Researcher: How does a helical minibinder grip a site that mixes exposed hydrophobic side chains, charges of both signs and a glycine-rich tail? The target is thiamin biosynthesis protein S from Florideophyceae.

Its sequence is: MTDQYLVIQINGKPFCCESSMSIEELLSYLNISIELNLIEYNREILSSSQLHHTFIKSNDQLEIITVVGGG

The starting binder is: DMEITALLKKFHLLANAVRRVIRKIRAGERTDKNFNEMRSLFSETLKTRDEILEVVRKKGKEKEYKAAVEQMLRRFKELEKEVKEAEKLN

Modelled complex:
């Protein structure tokens, strides 16, 4: 078992996450709806299909961007 | 509202495209092509910002989209500063 915890930045704030998580898994853990938000990962906006096969790395920057109403 | 959501997505994709060109310029690729591309993409980003504000107003959805518009405006202000700083490298 070589996986440990990583620290990433989410909307400018540090979060401790397991190193084996995909972006999709991370968003689910944080209770963030991918239908209501645009996901920017290291200043690149990810498509819906990219979320489950893009995995976090130490010091990654994630920004959750609101693109729908109701908020 | 599919129109407003599509415009917001376009805005953020354009803003990120501007940032990608800025990263090239900061890394040393300070060509006329890159400065012109930065300016062109930034101009389109600005036009998209204005279109979002107009469509939101026209449809009477200012309250519904308040958070999304505020985030867009903050990100545009940051982008404008980044563009001005990159222009100093020309």

Modeller: Every structure here, and every gain or loss in binding, is a computed estimate rather than a measurement. The binder meets the target with helices 1 and 3. Each mutant is compared with the parent, meaning the best binder so far.

Researcher: Binder Arg19, on helix 1, forms a salt bridge with target Glu40 but lies near the like charge of target Arg43. Is binding worse or better with Arg19 to Tyr?

Modeller: Predicted to be worse, with no reliable pose. Losing the salt bridge may be costly in this parent, which stays.

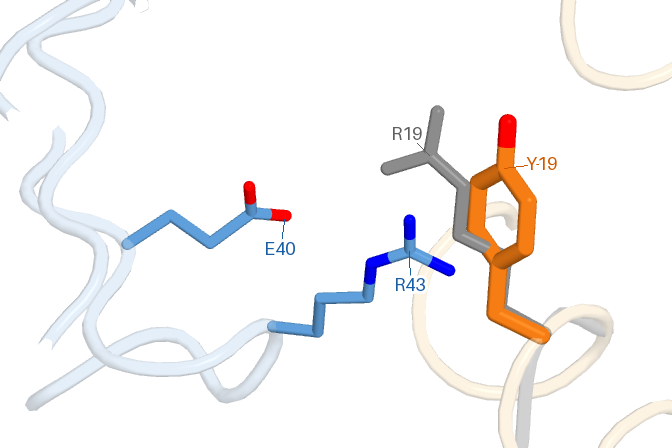
Arg19 to Tyr overlaid on the parent's pose, with the old side chain gray, the new one orange, and target Glu40 and Arg43 blue. These views use one predicted model apiece and draw its polar contacts as dashes; a bond that most other predictions lack is treated as absent in the text.

Researcher: What happens when that same bridging residue changes from Arg19 to Met?

Modeller: Predicted binding deteriorates. The placement is uncertain, but methionine also lacks the charge to pair with target Glu40.

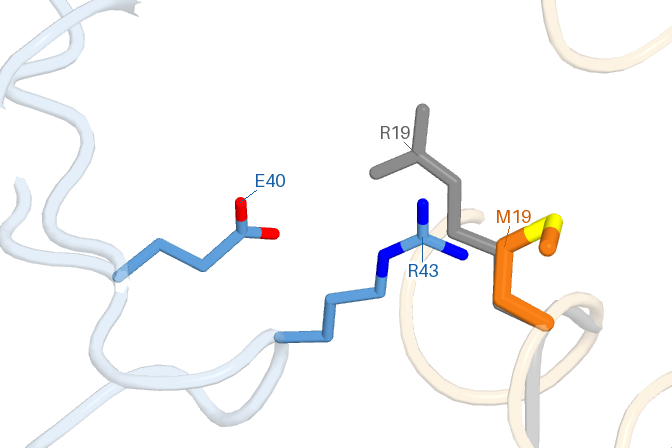
Arg19 to Met on the parent's pose, beside target Glu40 and Arg43.

Researcher: On helix 1, Leu13 touches target Ile45, while Ala15 has no steady partner. How would you describe the impact of Leu13 to Tyr with Ala15 to Arg?

Modeller: Positive, by the prediction, so this becomes the parent. Tyr13 spans target Leu38 and Ile45, and Arg15 forms a salt bridge with target Glu40. Broader hydrophobic cover and the new charge pair could each help.

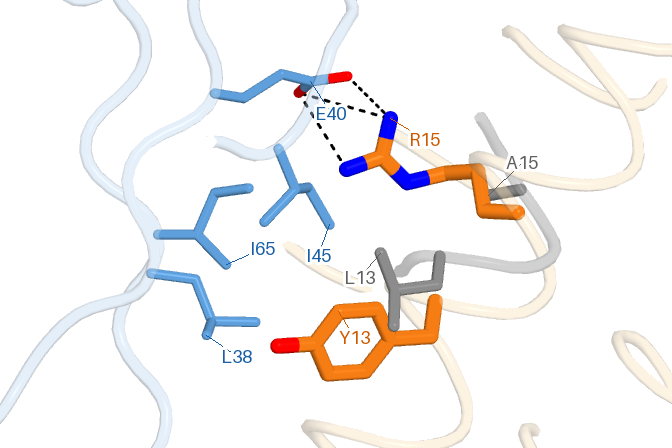
Leu13 to Tyr and Ala15 to Arg, with target Leu38, Glu40, Ile45 and Ile65.

Researcher: Thr5, on helix 1, rests against target Val67 and hydrogen-bonds to its backbone. If I introduce Thr5 to Leu, does binding go down?

Modeller: Yes, it is expected to drop, so Thr5 stays. No dependable pose emerges, but leucine has no hydroxyl to make that bond.

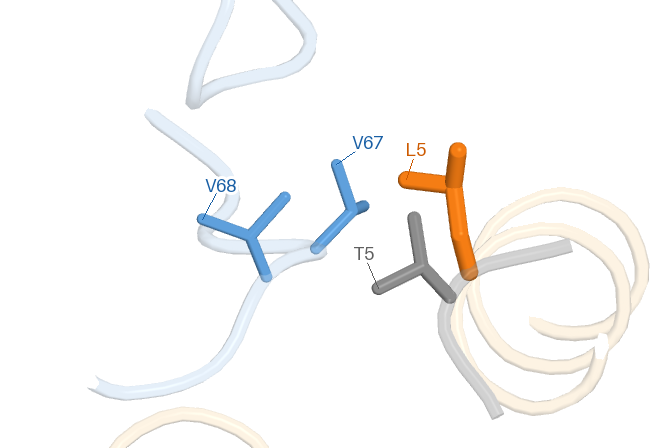
Thr5 to Leu, with target Val67 and Val68.

Researcher: On helix 3, Tyr65 covers target Val68 and Gly69. Binder Gln71 touches target Ile65 and hydrogen-bonds to the backbone of its neighbours Ile64 and Thr66. Would Tyr65 to His with Gln71 to Trp be a gain or a loss?

Modeller: A large predicted loss, with the pose unresolved. Tryptophan cannot both donate and accept hydrogen bonds as glutamine's amide does, and histidine offers less surface than tyrosine. Either could be responsible.

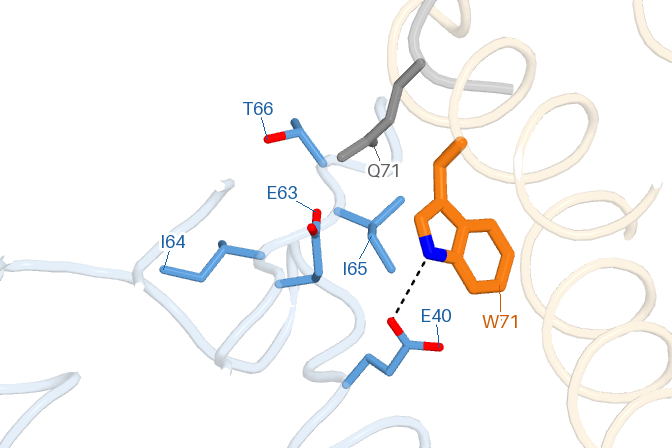
Gln71 to Trp, with target Ile64, Ile65 and Thr66.

Researcher: Arg75, also on helix 3, lies against target Glu63 in a salt bridge. What's the verdict on Arg75 to Tyr, with the backbone-binding Gln71 again changed to Trp?

Modeller: Unfavourable, with weaker computed binding and no trustworthy pose. Both polar contacts are plausibly disrupted, though I can't divide the blame.

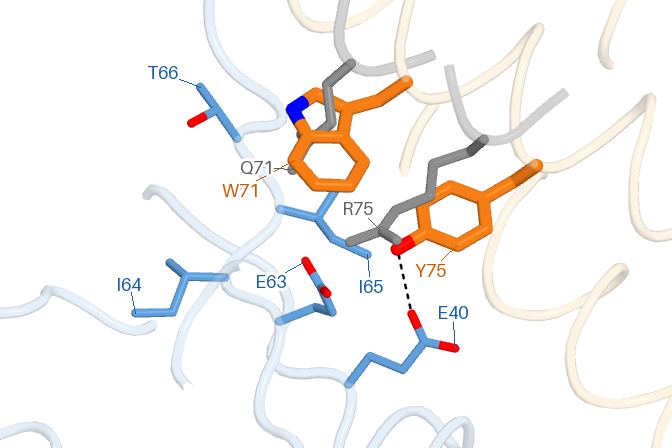
Gln71 to Trp and Arg75 to Tyr, with target Glu63, Ile64, Ile65 and Thr66.

Researcher: On helix 1, His12 sits against target Leu38 and Ile65, and Arg15 pairs with target Glu40. Is binding worse or better with His12 to Phe and Arg15 to Lys?

Modeller: Far worse in the prediction, and the contacts are uncertain. Lysine keeps the charge, so its shorter reach or the change of ring may be at fault.

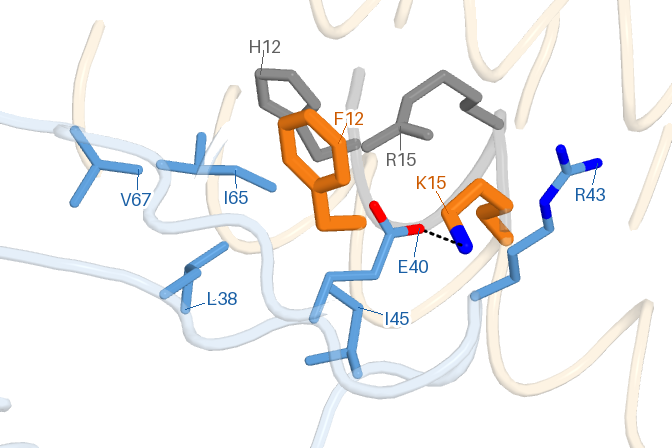
His12 to Phe and Arg15 to Lys, with target Leu38, Glu40 and Ile65.

Researcher: What happens at that hydrophobic patch with His12 to Phe alone?

Modeller: Modelled binding deteriorates sharply, so this mutation is damaging by itself. Histidine's smaller size or polar nitrogens may matter, but without a settled pose the contacts can't tell us.

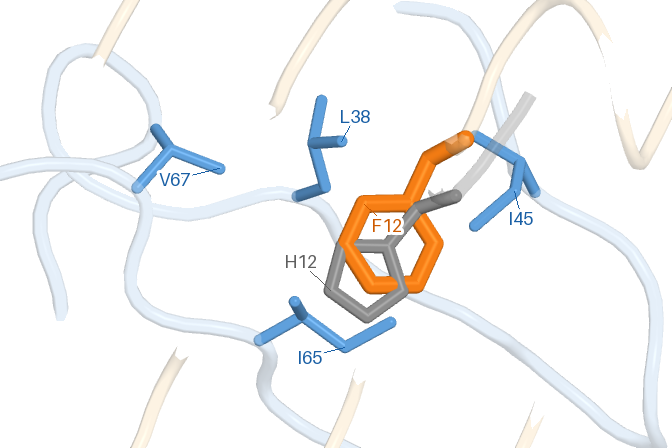
His12 to Phe, with target Leu38, Ile45, Ile65 and Val67.

Researcher: How would you describe the impact of Arg75 to Gly, at the salt bridge with target Glu63?

Modeller: Strongly negative, as computed, so the parent stands. The geometry is unclear, but glycine removes the charge and may also loosen the helix.

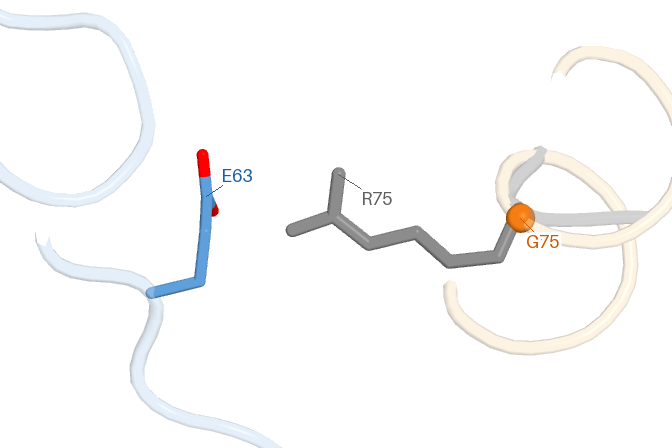
Arg75 to Gly on the parent's pose, beside target Glu63.

Researcher: Binder Arg19 bridges to target Glu40 and now also touches target Arg43. Glu64, on helix 3, touches target Gly69 and shares a backbone hydrogen bond with target Gly70. If I introduce Arg19 to Tyr and Glu64 to Leu, does binding go down?

Modeller: No, predicted binding goes up, and both carry forward. Tyr19 lies against target Arg43, whose backbone gains a hydrogen bond from binder Asn16, and Leu64 touches target Gly69. With Arg15 now serving target Glu40, position 19 can perhaps shed its charge and escape repulsion, though Leu64 could also explain the gain.

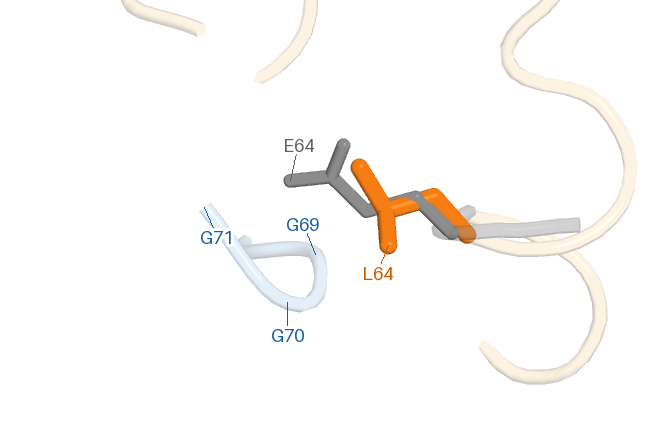
Glu64 to Leu, with target Gly69, Gly70 and Gly71.

Researcher: Ala17, on helix 1, makes no lasting contact, and Tyr19 meets target Arg43. Would Ala17 to Asp with Tyr19 to Arg be a gain or a loss?

Modeller: A predicted loss. Arg19 regains target Glu40 but again puts positive charge beside target Arg43, and binder Asn16 loses its bond to that backbone. This fits the repulsion idea, although Asp17, still without a partner, might destabilise the helix.

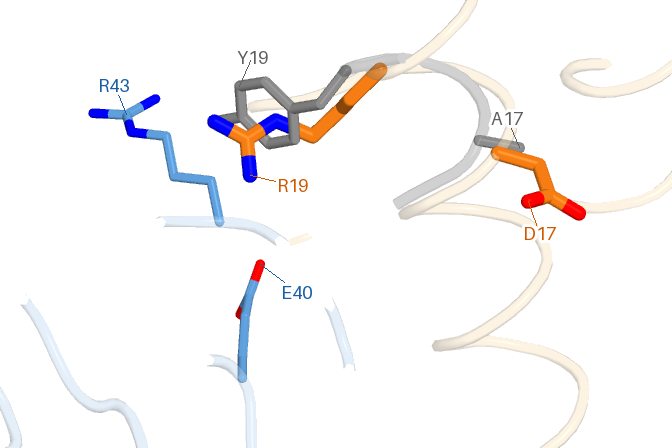
Tyr19 to Arg and Ala17 to Asp, with target Glu40 and Arg43.

Researcher: Binder Tyr13 covers target Leu38 and Ile45. What's the verdict on Tyr13 to Leu?

Modeller: Unfavourable, with weaker modelled binding. Leucine keeps target Ile45 but misses Leu38, suggesting that the ring's reach helps in its own right. Tyr13 stays.

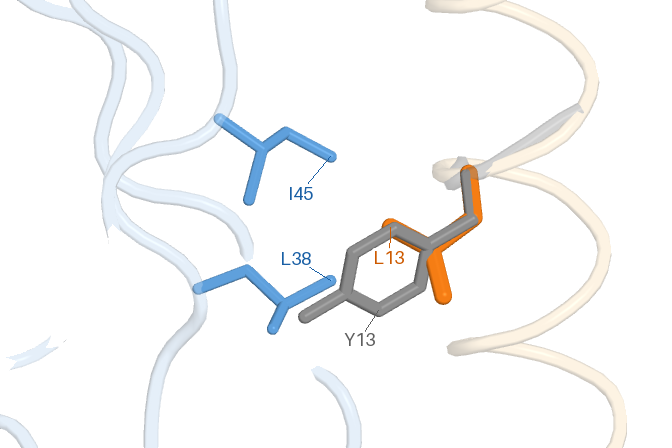
Tyr13 to Leu, with target Leu38 and Ile45.

Researcher: Asn16, on helix 1, touches target Ile45 and bonds to the backbone of target Arg43. Is binding worse or better with Asn16 to Ala?

Modeller: Predicted to be better, making this the parent. Ala16 keeps the Ile45 contact without the hydrogen bond. Alanine favours helices and has no amide to strip of water, which may outweigh the lost bond.

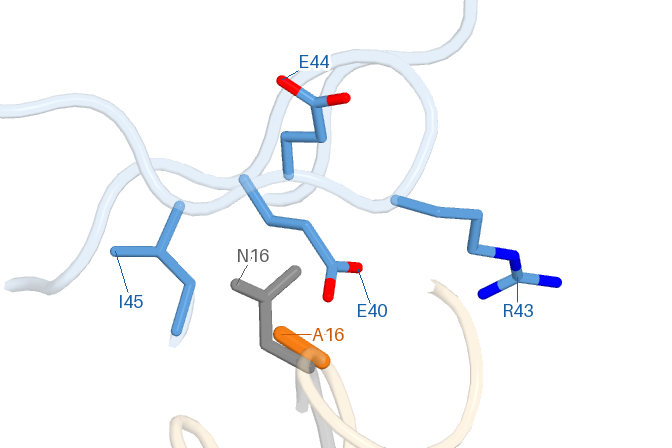
Asn16 to Ala, with target Glu40, Arg43, Glu44 and Ile45.

Researcher: Binder Ala16 and Tyr19 touch target Ile45 and Arg43, respectively. What happens with Ala16 to Arg and Tyr19 to Gln?

Modeller: Computed binding deteriorates greatly. Arg16 forms salt bridges with target Glu40 and Glu44, yet Gln19 finds no stable partner, binder Tyr13 loses target Leu38, and binder Glu78 loses a bridge to target Arg43. The new charge pairs apparently fail to repay that disruption.

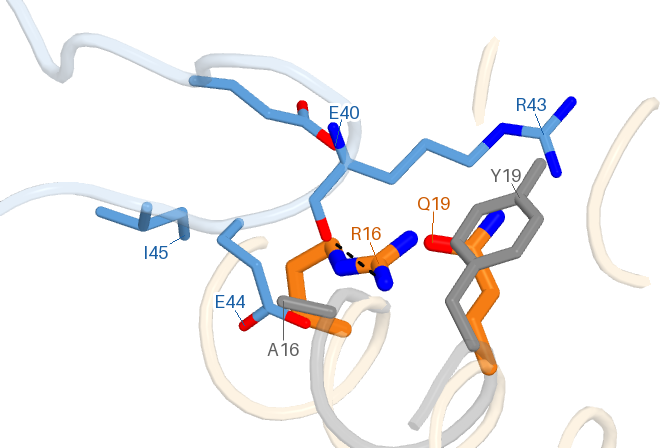
Ala16 to Arg and Tyr19 to Gln, with target Glu40, Arg43, Glu44 and Ile45.

Researcher: In this parent, Arg75 pairs with target Glu63 and lies near target Arg43. How would you describe the impact of Arg75 to Lys?

Modeller: Positive in the prediction, and it carries forward. Lys75 keeps the salt bridge and nestles against Glu63 without the close approach to Arg43, which probably eases repulsion.

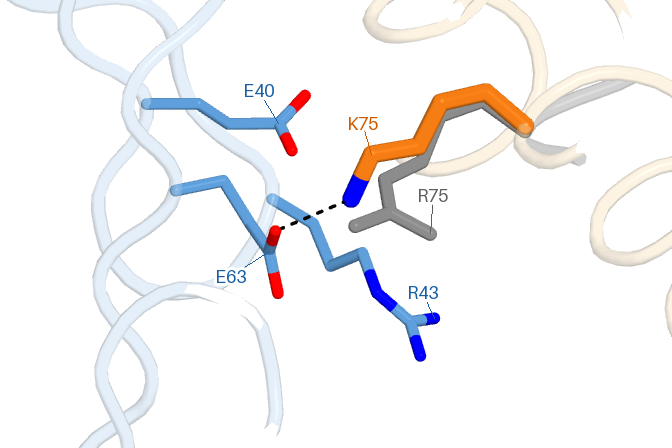
Arg75 to Lys, with target Glu40, Arg43 and Glu63.

Researcher: Binder Tyr13 spans target Leu38 and Ile45, while Arg15 pairs with target Glu40. If I introduce Tyr13 to Pro and Arg15 to Asp, does binding go down?

Modeller: Yes, it is expected to drop steeply. There is no credible pose, but proline could distort helix 1 and aspartate could repel Glu40.

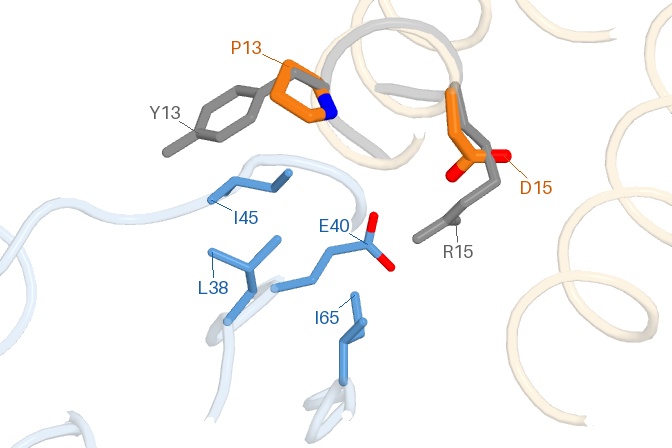
Tyr13 to Pro and Arg15 to Asp on the parent's pose, with target Leu38, Glu40 and Ile45.

Researcher: Lys9, on helix 1, touches target Leu38 and Val67, and binder Tyr65 covers target Val68 and Gly69. Would Lys9 to Ile with Tyr65 to Gln be a gain or a loss?

Modeller: A modelled loss. Ile9 keeps only Val67, Gln65 shifts to target Gly69 and Gly70, and binder Leu64 loses the backbone bond to Gly70 that it has in this parent. Shorter reach or a rearranged target tail could account for it.

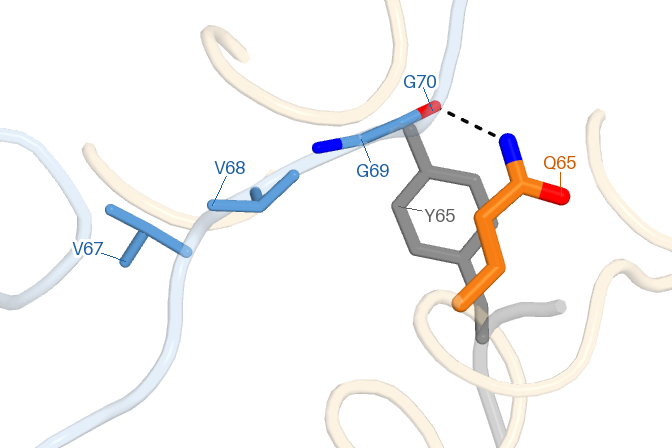
Tyr65 to Gln, with target Val67, Val68, Gly69 and Gly70.

Researcher: Returning to the binder residues against target Ile45 and Arg43, what's the verdict on Ala16 to Arg with Tyr19 to Phe?

Modeller: Unfavourable, with far weaker predicted binding. Arg16 lies against target Glu44 and Ile45, while Phe19 has no persistent contact. Both Arg16 mutants fare badly, suggesting limited room there, but both also remove Tyr19.

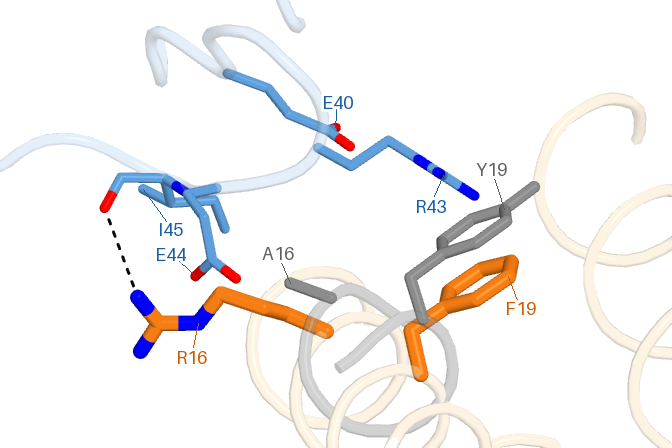
Ala16 to Arg and Tyr19 to Phe, with target Glu40, Arg43, Glu44 and Ile45.

Researcher: At the salt bridge with target Glu40, is binding worse or better with Arg15 to Pro?

Modeller: Far worse, as computed, so the parent stays. The placement is unresolved, but proline removes the charge and probably disturbs the helix.

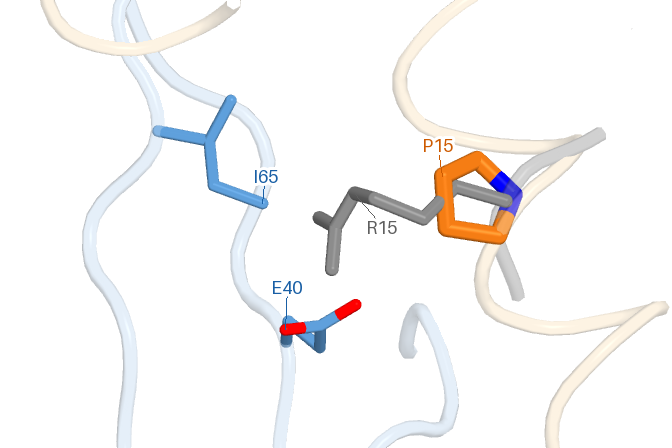
Arg15 to Pro on the parent's pose, with target Glu40 and Ile65.

Researcher: Which design is best overall?

Modeller: The one with Tyr13, Arg15, Ala16, Tyr19, Leu64 and Lys75. It is predicted to bind far better than the start, with a confidently modelled interface.

Its sequence is: DMEITALLKKFHYLRAAVYRVIRKIRAGERTDKNFNEMRSLFSETLKTRDEILEVVRKKGKEKLYKAAVEQMLRKFKELEKEVKEAEKLN

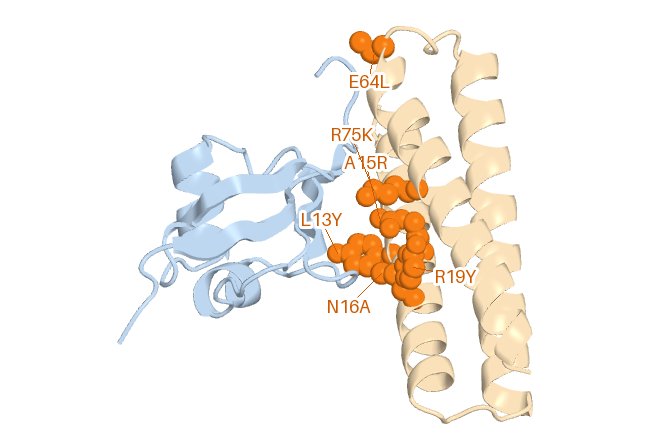
The final complex, with the target pale blue, the binder pale orange, and side chains that differ from the start as orange spheres.

Researcher: So what does this target want from a binder?

Modeller: On helix 1, the predictions favour Thr5 bonding to the backbone of target Val67, the rings of His12 and Tyr13 covering target Leu38, Ile45 and Ile65, and a small Ala16. They favour positive charges that reach the target's acids, with Arg15 at Glu40 and Lys75 at Glu63. Once Arg15 is present, neutral Tyr19 appears to suit target Arg43. On helix 3, Gln71's amide binds the target's strand backbone while Leu64 and Tyr65 cover its tail, though the evidence for these comes only from paired mutations.

The predictions argue against leucine at 5, phenylalanine at 12, proline or glycine in place of the helices' salt bridges, and probably bulky replacements at 16 and 71. They also suggest avoiding extra charge pairs that come at the expense of existing packing.